The target was a DUF6984 domain-containing protein from Acinetobacter vivianii.

Target sequence: MKRLLKSGEKDFIFSMLDKINRKDYLSKIFDLVYVNEANDGGMGGLTFFIENNSDFDRSFGEVLVSVEFYDFDKIKVIATLNLDNKNQLYELDIFKVDFSPLSHPLDNSYRIERILD

Starting binder: DEEEEIFEILGELKEFVDDEFYEAILEYFKRMLEERGPKRALYKLKRNRDALIEYWEEIKRRR

Folding the sequences together gives this model.
Amino acid sequence: MKRLLKSGEKDFIFSMLDKINRKDYLSKIFDLVYVNEANDGGMGGLTFFIENNSDFDRSFGEVLVSVEFYDFDKIKVIATLNLDNKNQLYELDIFKVDFSPLSHPLDNSYRIERILD
Amino acid sequence: DEEEEIFEILGELKEFVDDEFYEAILEYFKRMLEERGPKRALYKLKRNRDALIEYWEEIKRRR
């Protein structure tokens, strides 16, 4: 279901972008950004809608940044921002390694432990 | 092809984790392959392979 990006989600994404000095993507998420929630068992993944190019075949292009953090149940989570085949923001992938849902909505209460290569 | 590589990586994972955890990984990535296609599933598997192994090693240490 299409919905607006939540403020906590935006804040976390900004934290990810800040880690790699790519705040230039801020203008691409400061407009009203619509997302779909991923069918990922409640881990918190998102697909971004981008105006003016949603009609073309969007596909995974490349990783922009991956980070590692821990959920409040102490389970490792990897968050990855992906770009599409036209170098535009495509998805936020969230993977919790025990396959359980994220225990708290994504926001800056989660602390990024490190950037993954 | 990407589907072939997915199952090669899953086969490698089987050597590092117990049967129960392996079946959870297998079920998850087979569903991802079906729903998102092979390129996307392969990327996610590659990204998370080491974290899955590290998690299992931590669990094993605590038992």
């Amino acid at each position: 279901m299409k919905r607006l990006l939540k403020s906590g989600e935006k804040d976390f994404i900004f934290s990810m972008l800040d880690k790699i000095n790519r705040k230039d993507y801020l203008s691409k998420i400061f407009d009203l950004v619509y997302v779909n929630e991923a069918n990922d068992g409640g881990m918190g993944g998102l697909t971004f809608f981008i105006e003016n190019n949603s009609d073309f075949d969007r596909s995974f292009g490349e990783v922009l940044v991956s980070v590692e953090f821990y959920d409040f149940d102490k389970i490792k989570v990897i968050a990855t921002l992906n770009l599409d085949n036209k170098n535009q923001l495509y998805e936020l992938d969230i993977f919790k390694v025990d396959f359980s849902p994220l225990s708290h909505p994504l926001d800056n209460s989660y602390r990024i432990e490190r950037i993954l290569d | 092809d990407e589907e072939e590589e997915i199952f090669e990586i899953l086969g490698e994972l089987k050597e590092f984790v117990d049967d129960e955890f392996y079946e959870a990984i297998l079920e998850y990535f087979k569903r991802m392959l079906e729903e998102r296609g092979p390129k996307r599933a392969l990327y996610k598997l590659k990204r998370n392979r080491d974290a899955l192994i590290e998690y299992w090693e931590e669990i094993k240490r605590r038992r």

All structures and binding changes here were computed rather than measured, reflecting how a structure prediction model judged each variant's interface.

The first variant, A24->M/Y43->E, was predicted to improve binding and became the template for further swaps. On the binder's second helix, methionine lay against target F99 as alanine had, offering a longer nonpolar side chain. On the third helix, glutamate kept the tyrosine's contacts with target F60 and V63. Binder L52 also reached F99, while binder R47 lost its hydrogen bond to target S66. The gain could not be assigned to either swap alone.

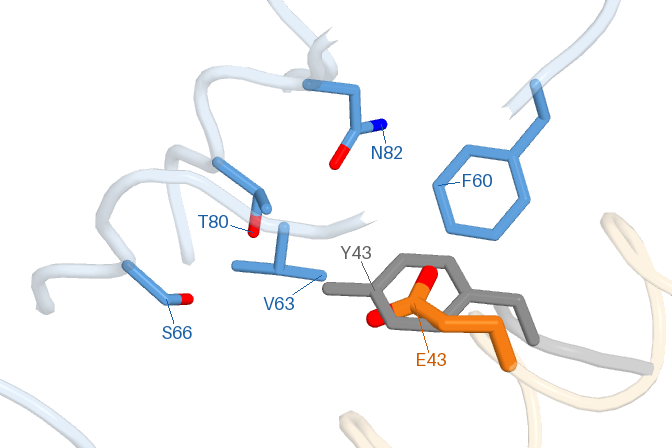
Y43->E near target F60 and V63, with the old side chain in gray, the new one in orange and target residues in blue. These views use one predicted model apiece and draw its polar contacts as dashes; the discussion ignores those that don't recur across predictions.

With R40->W, on the third helix, predicted affinity held level, and the template stayed as it was. Arginine had rested against target F60 and formed salt bridges with E91 and D93. Tryptophan packed against the same residues and hydrogen-bonded to E91, so its broad ring may have roughly repaid the lost charge pairing.

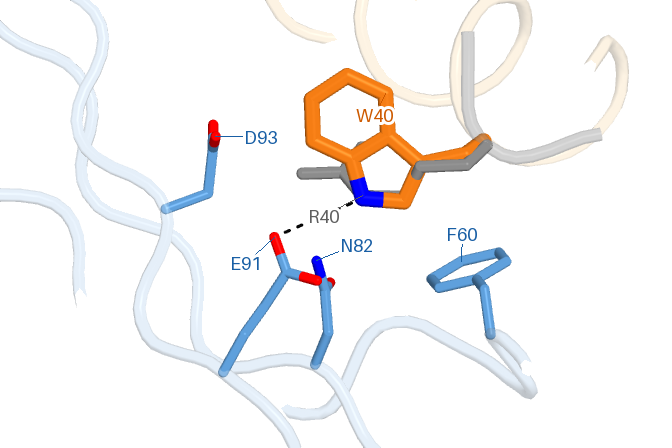
R40->W beside target F60, E91 and D93.

R36->L/Y55->F was computed to be unfavorable. Leucine, on the second helix, gave up the arginine's salt bridge to target E91 and found no lasting partner. On the third helix, phenylalanine preserved the tyrosine's packing against target I75, V97 and D98. That made position 36 the likelier cause, although a cost from removing the tyrosine hydroxyl could not be excluded.

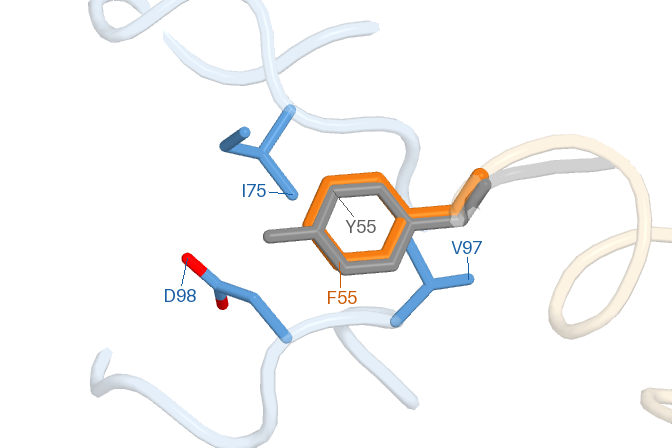
Y55->F with target I75, V97 and D98.

N48->A, on the third helix, was predicted to be harmless but brought no gain and was not kept. Alanine sat against target F95 just as asparagine had, suggesting that the amide added little beside this aromatic ring.

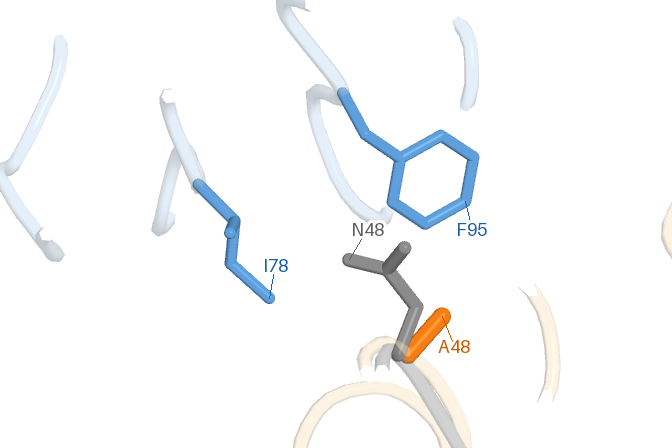
N48->A near target I78 and F95.

R40->Y outperformed the template in silico and replaced it. Tyrosine traded the arginine's salt bridges with target E91 and D93 for packing and a hydrogen bond with E91, while staying against F60. Tryptophan had made similar contacts without a gain, so aromatic character alone was not the explanation. Perhaps the smaller ring and its hydroxyl better fitted this boundary between nonpolar and acidic surface.

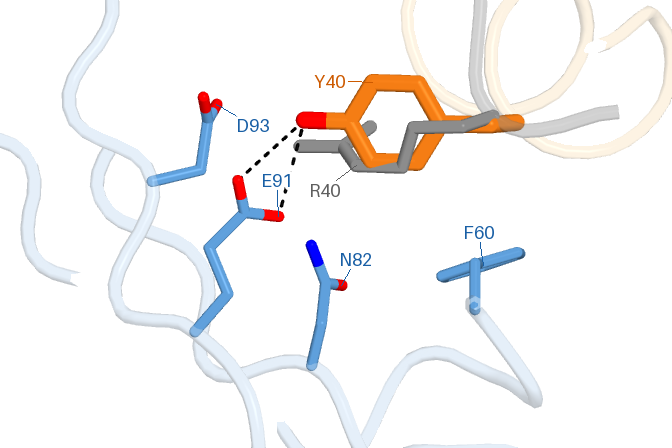
R40->Y among target F60, N82, E91 and D93.

For M24->I/I25->A/Y28->L/R47->P, predicted affinity fell steeply. In the template, binder M24, I25 and Y28 had gathered around target F99, with Y28 also touching F95, while binder R47 lay against target S66, I78 and L116. The variant could not be placed reliably, so its contacts were unknown. Proline may have disrupted the third helix, and smaller side chains may have loosened the packing around F99.

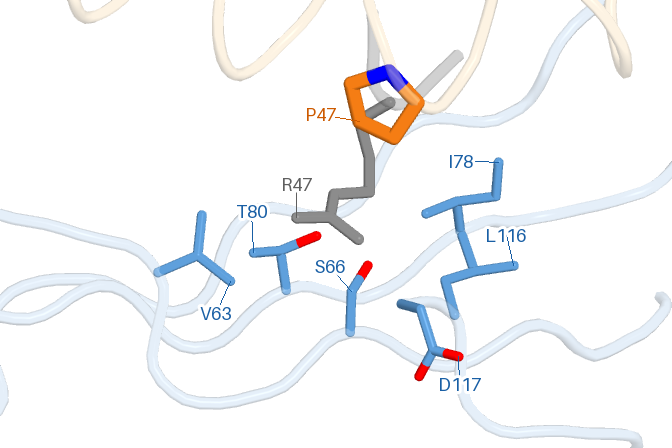
R47->P near target S66, I78 and L116, with the variant laid onto the template's pose.

Y28->Q/R47->Q was predicted to impair binding severely. On the second helix, Q28 still met target F99 but no longer F95. On the third, Q47 lost the arginine's packing against target S66, I78 and L116 and only grazed V63 and T80. Binder K44 also left F95, although binder F29 came into contact with it. Poorer coverage of the target's strands was a plausible cause, with neither swap isolated.

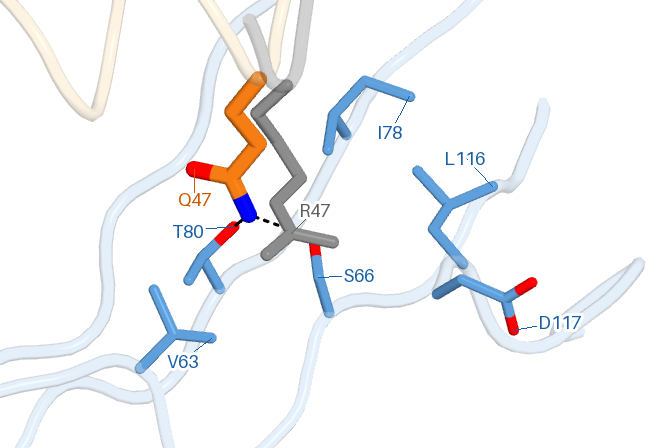
R47->Q with target V63, S66, I78, T80 and L116.

The single swap R36->V underperformed in silico. Arginine had hydrogen-bonded to target Y90 and paired with E91, whereas valine merely brushed Y90. Together with the earlier leucine variant, this suggested that a nonpolar side chain was a poor match for the hydroxyl and carboxylate on this part of the target.

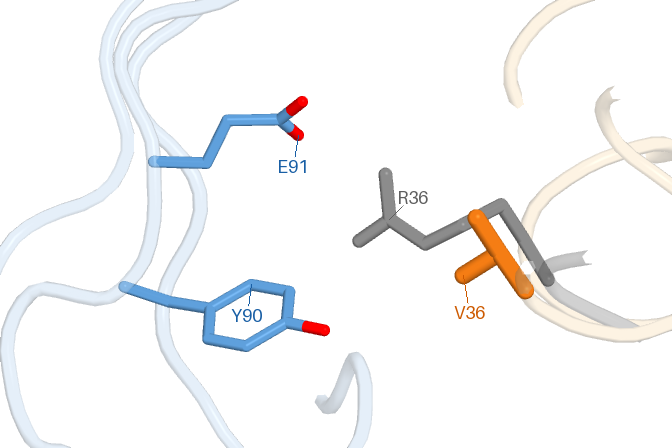
R36->V beside target Y90 and E91.

Y40->N/R47->W, both on the third helix, was predicted to be harmful. Asparagine kept the contact with target F60 and the hydrogen bond to E91, but lost the ring's packing against E91. Tryptophan stayed on target S66 and L116, left I78 and picked up V63 and D117. Elsewhere, binder R36, K44 and L52 lost contacts with target Y90, F95 and V97, respectively. New hydrogen bonds to target N39 apparently did not make up for these shifts.

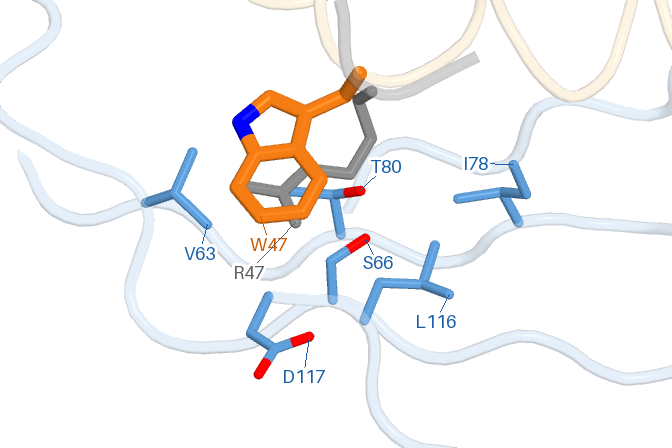
R47->W among target V63, S66, I78, L116 and D117.

M24->E/R36->Q/N48->A/A51->G was computed to be neutral, and the template was retained. Binder E24 still lay against target F99, and A48 against target F95. Glutamine lost the arginine's polar bonds to target Y90 and E91, only skimming Y90. On the third helix, alanine 51 had made just glancing contact with target K76, I78 and V97, so glycine had little to lose. The contacts did not explain why glutamine was tolerated at 36 when valine had not been.

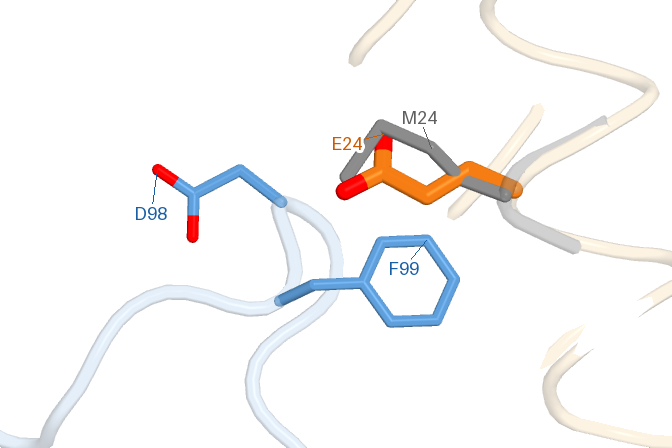
M24->E near target D98 and F99.

E43->W/R47->N left predicted affinity about where it was and was not adopted. Tryptophan kept the glutamate's contacts with target F60 and V63 and spread onto T80, N82 and D93. One helical turn away, asparagine replaced the arginine's packing with hydrogen bonds to target S66 and T80. The larger residue may have compensated for its shortened neighbor, though neither swap was tried alone.

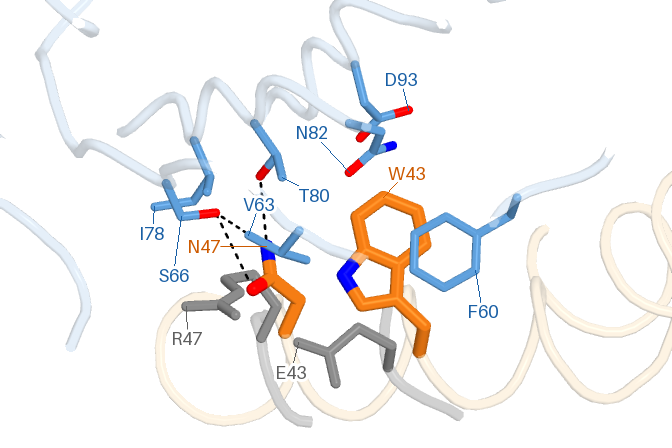
E43->W/R47->N with target F60, V63, S66, T80, N82 and D93.

M24->K/Y28->K/N48->A/A51->G was computed to be strongly unfavorable. Both lysines touched target F99, but position 28 lost its contact with target F95, while binder A48 and G51 sat as they had in the earlier neutral combination. Suspicion therefore fell on the lysines, particularly the one replacing a ring that had spanned both target phenylalanines. A penalty for positive charge at 24 also remained possible.

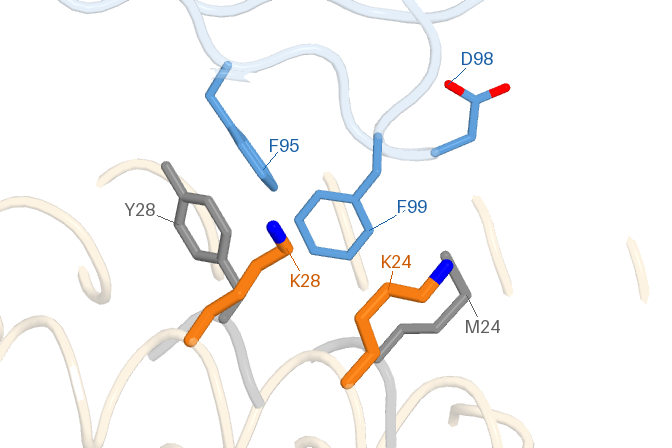
M24->K/Y28->K beside target F95, D98 and F99.

R36->Q on its own was predicted to be harmless, and the template kept its arginine. Glutamine lost the salt bridge to target E91 but here maintained the hydrogen bond to Y90. The charge thus seemed dispensable. Since glutamine had also been tolerated earlier without that hydrogen bond, a fairly long polar side chain may have mattered more than any particular bond.

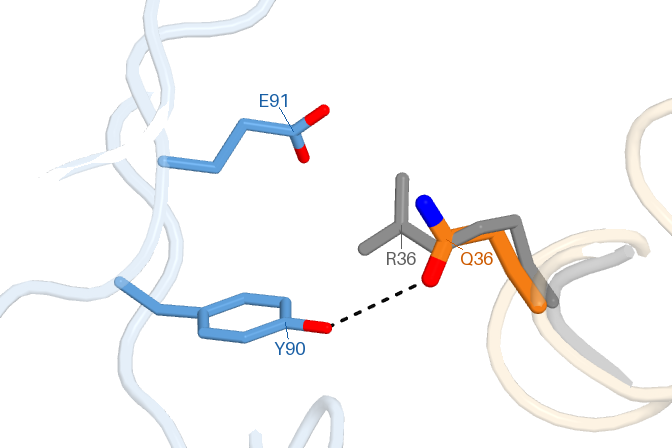
R36->Q with target Y90 and E91.

E8->K, on the first helix, made no appreciable difference to predicted binding and was set aside. Neither side chain had a stable contact with the target, which probably explained why even a charge reversal went unnoticed.

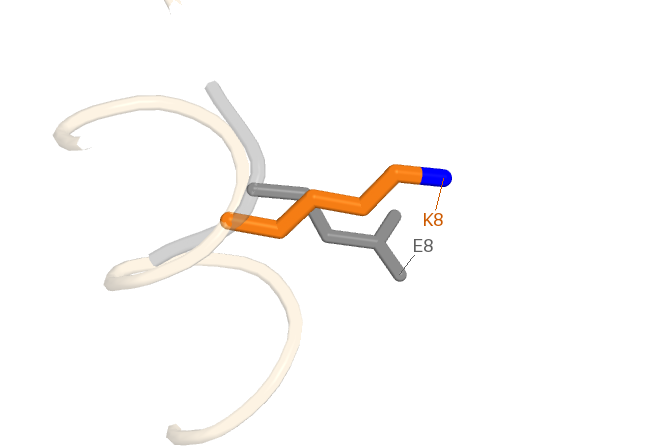
E8->K on the binder, with no target residue close enough to be drawn.

With K44->Q/N48->A, on the third helix, predicted affinity fell sharply. Lysine had packed against target D93 and F95 and formed a salt bridge with D93, whereas glutamine offered only hydrogen bonds to T80 and D93. Binder K39 also lost its hold on target F60 and G61. Because N48->A had been neutral alone and still touched F95, the lysine swap was the likely cause. Its long carbon chain and terminal charge seemed well suited to an aromatic ring beside an aspartate.

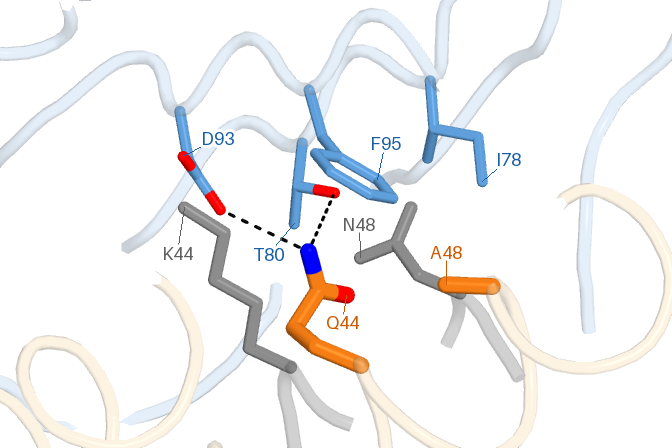
K44->Q/N48->A among target I78, T80, D93 and F95.

D50->E/A51->G/L52->F/R63->Q was computed to be favorable and became the new template. On the third helix, the longer E50 reached a salt bridge with target R114 that aspartate had not made, and F52 covered target F99 as well as the leucine's F95 and V97. Binder G51 remained marginal, and position 63, in the terminal loop, had no steady partner before or after. Binder R47 shifted from target S66 to bond with T80 and D93. The new charge pairs and aromatic packing were all plausible contributors, but no swap was isolated.

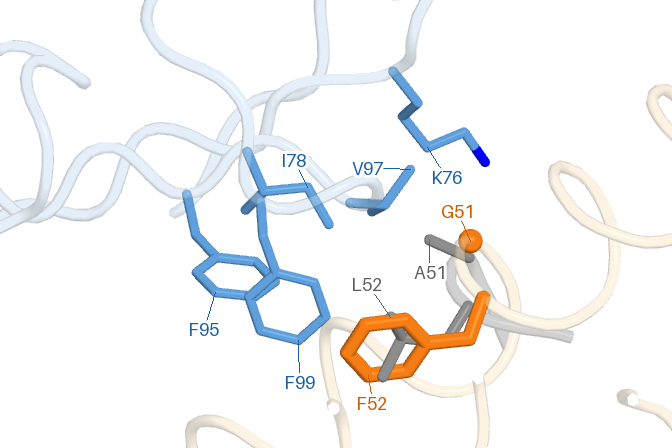
A51->G/L52->F near target K76, I78, F95, V97 and F99.

K39->I, on the third helix, performed on a par with the template in silico and was not carried forward. Isoleucine preserved the packing against target F60 but could not replace the lysine's hydrogen bond to the backbone of G61, suggesting that this bond was not essential.

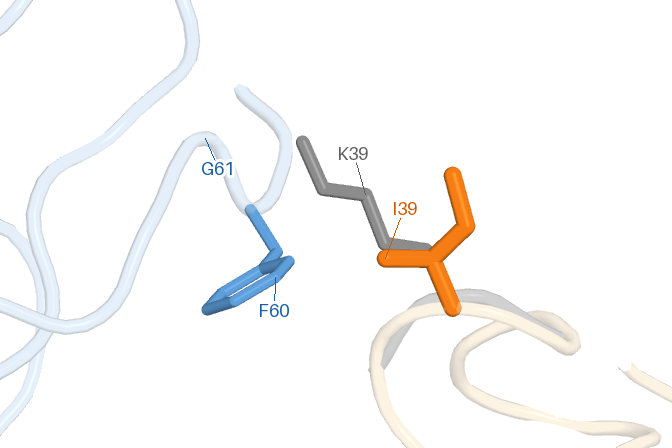
K39->I beside target F60 and G61.

Tried alone, M24->E was predicted to be neutral, so methionine stayed. Glutamate leaned on target F99 as methionine had, presumably through its methylene groups, which agreed with its tolerance in the earlier combination.

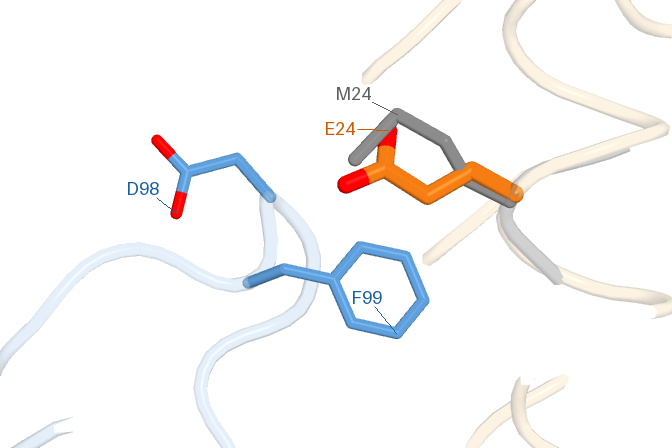
M24->E with target D98 and F99.

F21->Y/E54->L left predicted affinity essentially unchanged, and the template stood. On the second helix, tyrosine kept the ring contact with target F99 and added a hydrogen bond to the backbone of V97. On the third, leucine gave up the glutamate's salt bridge with target K76 and scarcely reached that residue. A gain and a loss may have cancelled, or both may have been unimportant.

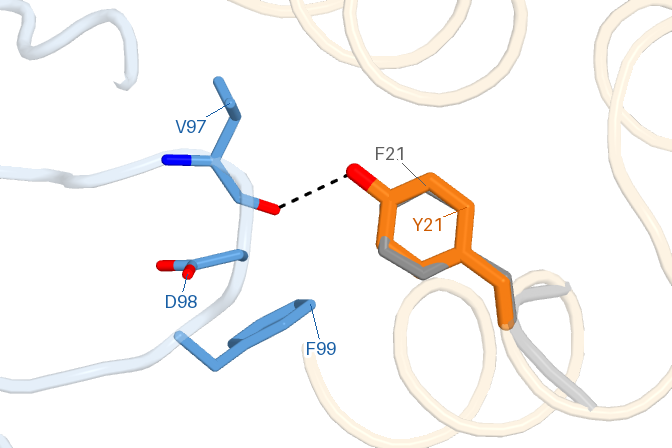
F21->Y near target V97, D98 and F99.

The best design overall carried A24->M/R40->Y/Y43->E/D50->E/A51->G/L52->F/R63->Q. It far outperformed the starting binder in silico, and its interface was predicted with confidence.

Final binder: DEEEEIFEILGELKEFVDDEFYEMILEYFKRMLEERGPKYALEKLKRNREGFIEYWEEIKRRQ

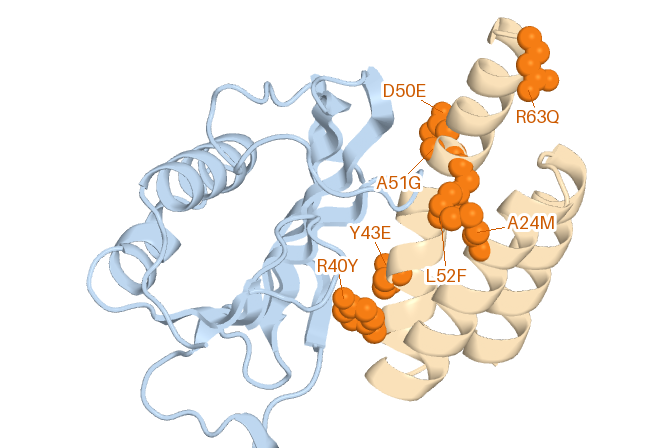
The whole final complex, with the target in pale blue, the binder in pale orange and side chains that differ from the start as orange spheres.

Taken together, the predictions favored a binder whose second and third helices covered target F95, V97 and F99 with aromatic and other nonpolar side chains, supplied by F21, I25, Y28, F52 and Y55. A ring at 28 looked especially valuable, since every variant lacking it fared far worse, although always alongside other swaps. Toward the target's acidic residues, the predictions favored lysine at binder position 44, against D93 and F95; tyrosine at 40, against F60 and E91; and a long polar residue, arginine or glutamine, at 36, near Y90. Of the retained swaps, only R40->Y was shown to improve predicted binding by itself. Glutamate at 50, facing target R114, and phenylalanine at 52 were favored as part of a group.

Binder positions 8, 24, 39 and 48 tolerated the single swaps tried, and arginine at 47 could give way to asparagine when tryptophan occupied 43. The predictions argued against nonpolar residues at 36, against removing the lysine at 44 or the ring at 28 and, less directly, against proline within the third helix.